Nanobody mutations against a HIT family protein from Bacteroidota

The target was a HIT family protein from Bacteroidota: MEGFKNKFQTDRYTVFQVGNWIISLRPQQVTIGSLIVFLNRPCTDLSNLTEEESLHLGEVFKFVNKLLKSSFLPDKINYLALMMVDDQVHFHVIPRYKTSVVFEGKQYEDIAWPKPPNLMEALSLSDDVVESICEYLKISPKSE

The starting nanobody, numbered sequentially along its chain, was: EVQLVESGGGLVQAGGSLRLSCVASGITGGLVGMAWYRQPPGNERDWVATIYLDFVVYADSVKGRFTVSRDNAKNTLYLQMNSLEPEDTATYYCWDFRSRIWGQGTLVTVSS

Every structure and binding outcome here was computed, not measured.

Step 1. With F97→W in CDR3, the parent, here the starting nanobody, was predicted to remain the better binder. F97 had rested against the target's strand residues V15, F16 and Q17. The tryptophan variant could not be placed reliably, so its contacts offered no explanation.

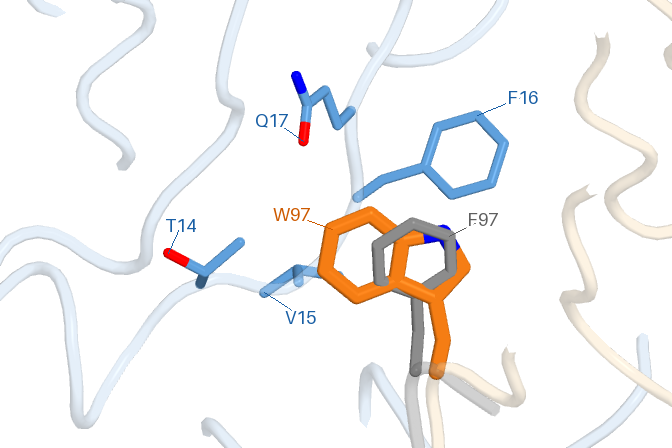
F97→W beside target T14, V15, F16 and Q17, with the old side chain gray, the new one orange and target residues blue. In every panel, a dashed line is a polar contact in that particular model; the description keeps to bonds found in a majority of the models.

Step 2. For Y52→R/R98→K, predicted binding was lower. In CDR2, Y52 had met the target's F16 and F63, while R98 in CDR3 lay against target K138 and I139. The new binding mode was uncertain. A charge may have suited those aromatic neighbours poorly, but either mutation could have been responsible.

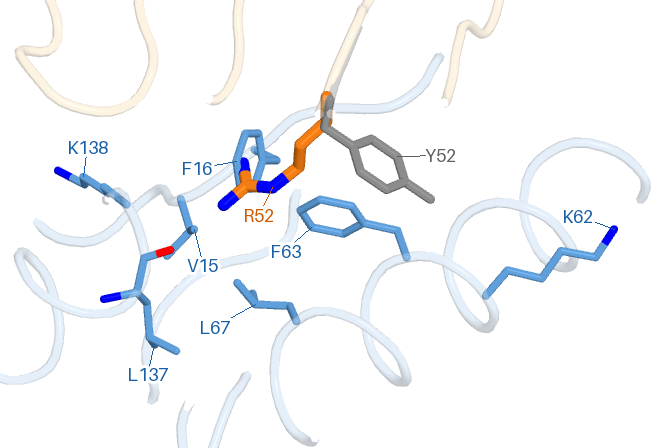
Y52→R, overlaid on the parent's pose, near target F16, K62, F63 and L67.

Step 3. Y52→D, compared with the parent, was predicted to reduce affinity. No dependable complex emerged, but this time position 52 had changed alone. Aspartate is short and costly to remove from water, so it probably could not replace a ring against the target's F16 and F63.

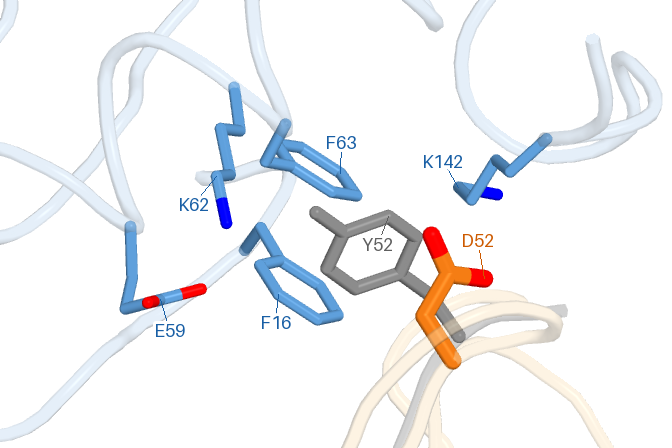
Y52→D with target F16, E59, K62 and F63.

Step 4. With A59→R/F97→W, the parent was matched in predicted binding, and it was retained. A59 in CDR2 had only grazed target E52, and arginine brushed both E52 and H56. W97 kept the strand contacts and added target T14, while the binder's R100 lost its hydrogen bond to the backbone of target D11. Set beside step 1, this suggested that arginine offset the tryptophan's cost, though its faint contacts did not show how.

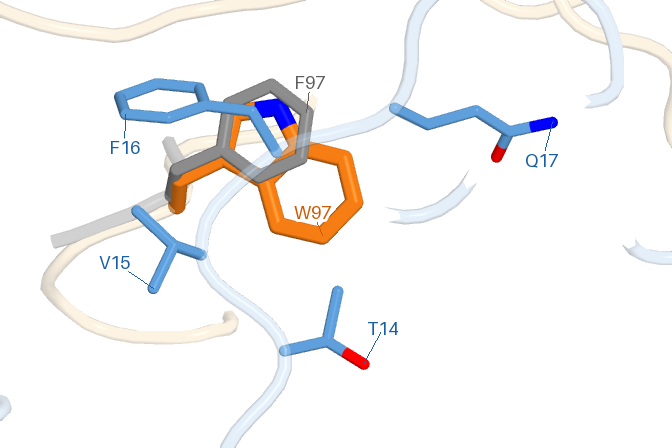
F97→W alongside target T14, V15, F16 and Q17.

Step 5. For F97→N, modelled binding was lower, and the variant's placement was unreliable. A small polar amide presumably could not cover the target's V15, F16 and Q17 as the phenyl ring had.

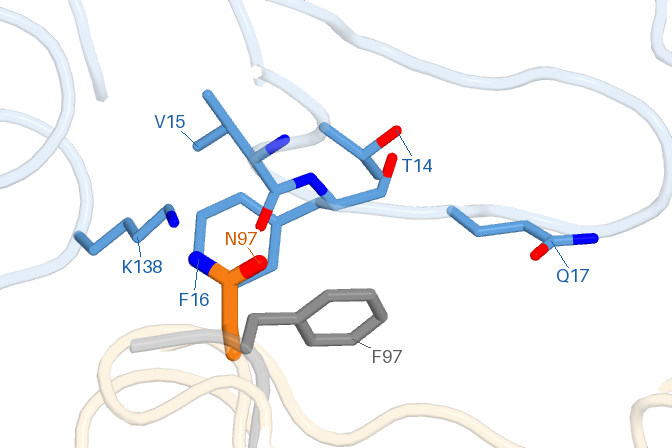
F97→N, overlaid on the parent's pose, near target V15, F16, Q17 and K138.

Step 6. Y52→R/F97→Y was predicted to weaken affinity relative to the parent. It put a charge where the binder had met target F16 and F63, and added a hydroxyl to the ring facing the target's strand. The resulting geometry was doubtful and neither mutation was isolated, but every variant with a charge at binder position 52 had fared worse.

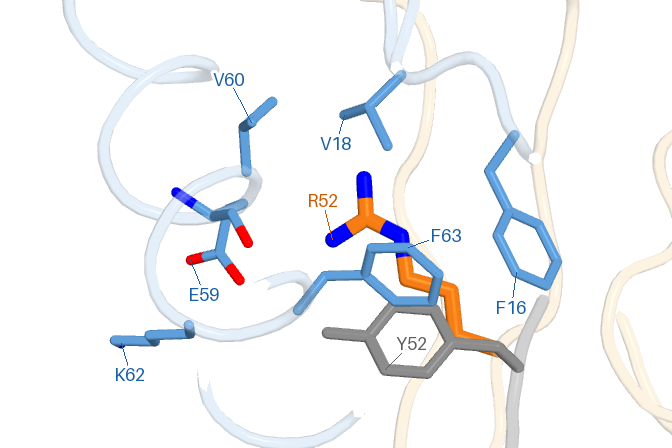
Y52→R, overlaid on the parent's pose, near target F16, V18, E59 and F63.

Step 7. With Y58→W in CDR2, the variant was expected to bind about as well as the parent, which stayed in place. Y58 had hydrogen-bonded to target H56 through its own backbone, which might explain why another ring was tolerated. That reading remained tentative, because the variant's pose was uncertain.

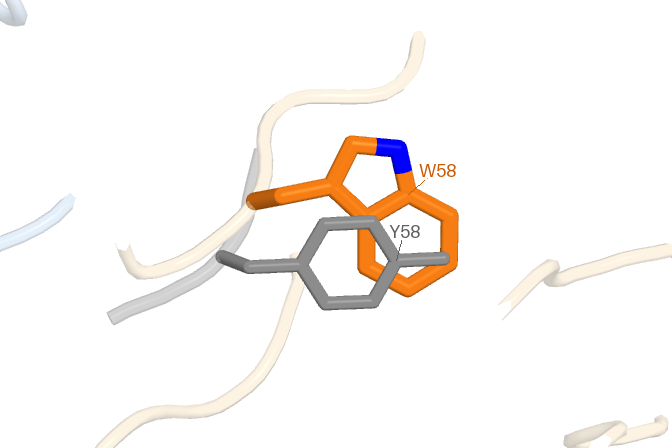
Y58→W, with no target residue near enough to be drawn.

Step 8. For R100→N in CDR3, computed binding was lower. R100 had donated hydrogen bonds to the target backbone at D11, R12 and T14, despite sitting near the like charge of target K138. No trustworthy pose was found, but asparagine probably lacked the reach to keep those bonds.

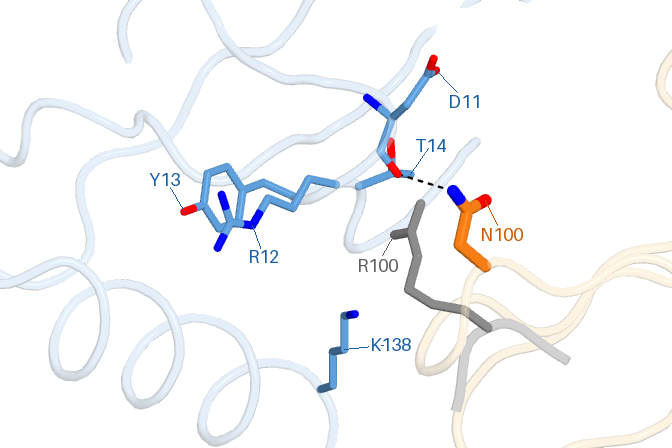
R100→N with target D11, R12, T14 and K138.

Step 9. R98→I/R100→N, set against the parent, was predicted to reduce affinity. It removed the arginine lying along target K138 and I139 as well as the one bonding to the target backbone, and the new contacts could not be established. Since R100→N had been unfavorable alone, the isoleucine's own effect stayed unknown.

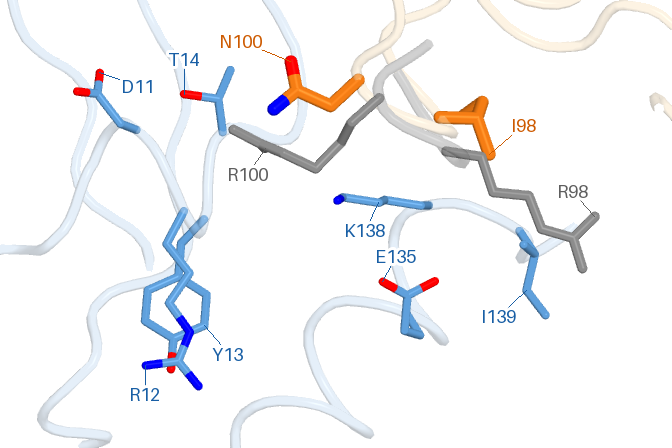
R98→I/R100→N with target D11, R12, T14, E135, K138 and I139.

Step 10. With A59→Y/F97→Q, the parent was again predicted to be the better binder. A bulky ring replaced an alanine that scarcely reached target E52, and an amide replaced the ring on the target's strand. The complex was poorly defined. Losing the ring at 97 was a plausible cause, given step 5, although the tyrosine may have contributed.

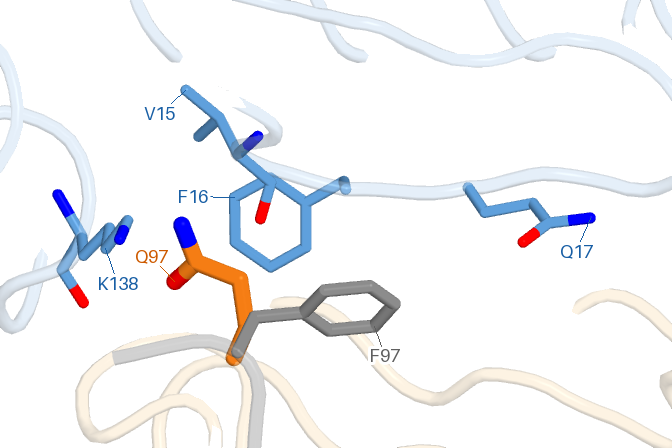
F97→Q, overlaid on the parent's pose, near target V15, F16, Q17 and K138.

Step 11. For G33→S/V57→A, predicted binding was much higher, and this variant became the parent. In CDR1, G33 had only skimmed target F16, whereas serine formed a hydrogen bond to the backbone of target V15. In CDR2, V57 had contacted target V18, H56 and E59, and alanine kept only V18. Elsewhere, binder V32 gained contact with target K138 and I139, and binder Y52 with target V15. The binder's R100 lost its bond to target T14 but also escaped the nearby charge of K138. The new hydrogen bond, a better fit allowed by the smaller alanine, or both could have produced the gain.

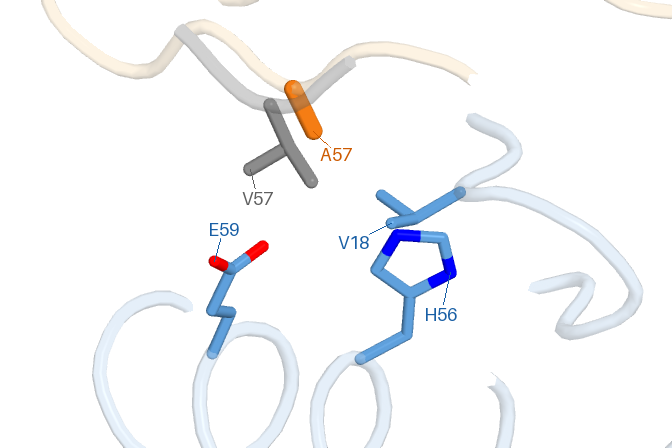
V57→A with target V18, H56 and E59.

Step 12. A59→L/F97→W, compared with this new parent, was predicted to enhance affinity greatly, and both mutations were carried forward. Leucine, like alanine, made only glancing contact with target E52. W97 did what F97 had done in this parent, lying across target T14 through Q17 and bonding through its backbone to target K138. The contacts therefore did not explain the gain. F97→W had now appeared in a loss, a tie and a large improvement, so its value seemed to depend on the surrounding sequence.

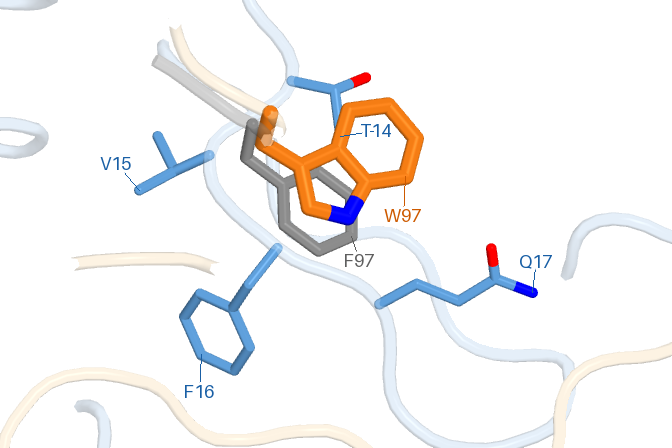
F97→W next to target T14, V15, F16 and Q17.

Step 13. With W97→Q, the parent remained by far the better binder in the prediction. The broad indole had covered target T14 through Q17, and the glutamine variant could not be positioned with confidence. Together with step 5, this suggested that the strand needed a large, flat partner that an amide could not supply.

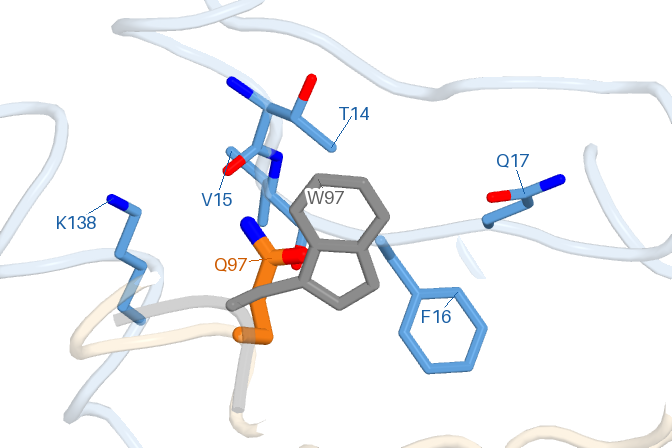
W97→Q with target T14, V15, F16, Q17 and K138.

Step 14. For T50→H in CDR2, modelled binding was much lower. Threonine had nestled against target F16 while hydrogen-bonding to the backbone of target Q17. The larger imidazole may have crowded that spot and broken the bond, though there was no reliable structure to confirm it.

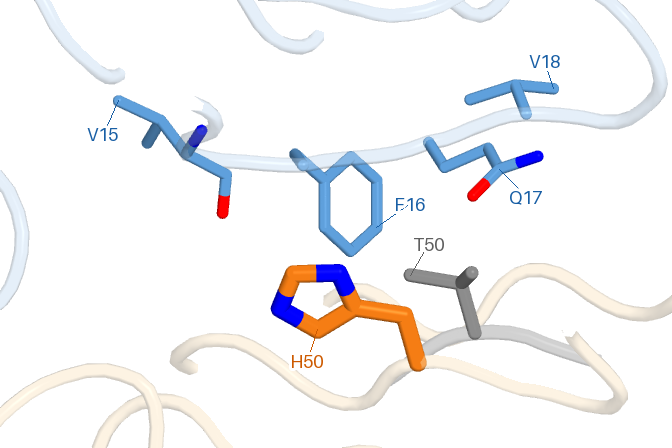
T50→H with target V15, F16, Q17 and V18.

Step 15. F55→V in CDR2 was predicted to enhance affinity over the parent, and it was kept. Phenylalanine had touched target F16, V18, E59 and F63, whereas valine sat against the helix residues F63 and K66. Its neighbours rearranged: binder T50 gained target F63, and binder Y52 and L53 gained target K66. In exchange, Y52 lost target V15, L53 lost target F63, and A57 lost target V18. The smaller side chain may have let CDR2 settle more comfortably along the helix.

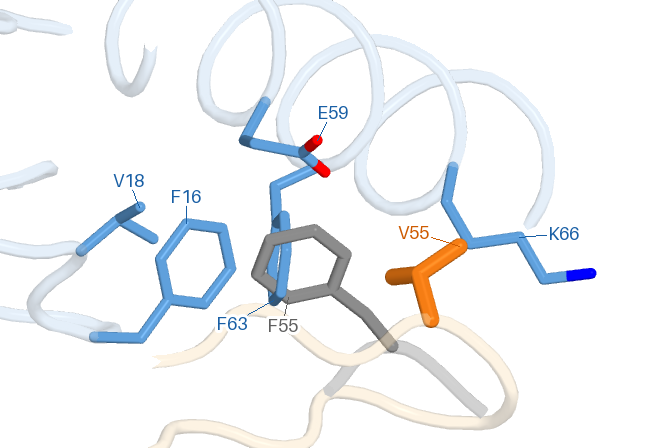
F55→V with target F16, V18, E59, F63 and K66.

The best design overall came from step 15. It carried G33→S/F55→V/V57→A/A59→L/F97→W and was predicted to bind far better than the starting nanobody, with a confidently modelled interface.

Its sequence was: EVQLVESGGGLVQAGGSLRLSCVASGITGGLVSMAWYRQPPGNERDWVATIYLDVVAYLDSVKGRFTVSRDNAKNTLYLQMNSLEPEDTATYYCWDWRSRIWGQGTLVTVSS

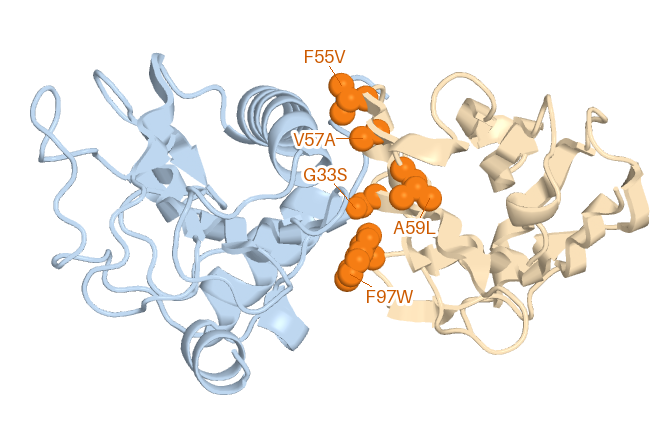
The final complex, with the target pale blue, the binder pale orange and the side chains that differ from the start as orange spheres.

What did this target want from a binder? The predictions favored aromatic cover for its strand and the neighbouring helix. Binder position 97 needed a ring over target T14, V15 and F16, although tryptophan featured in a gain only alongside other mutations. Y52 lay against target F16, F63, K66 and L67, and the framework's W47, never varied, covered target Q17, V18, G19 and H56.

The favored design also hydrogen-bonded to the target backbone, using small hydroxyl side chains at 33 and 50 to reach V15 and Q17, and a long arginine at 100 to reach D11. Binder D54, K63 and R98 formed salt bridges with target K66, E59 and E135, respectively, though none was tested alone. A compact hydrophobic residue was preferred at 55, while the support for S33, A57 and L59 came only from paired mutations.

The predictions argued against a charge at binder position 52, an amide at 97, a bulky histidine at 50 and a short asparagine at 100.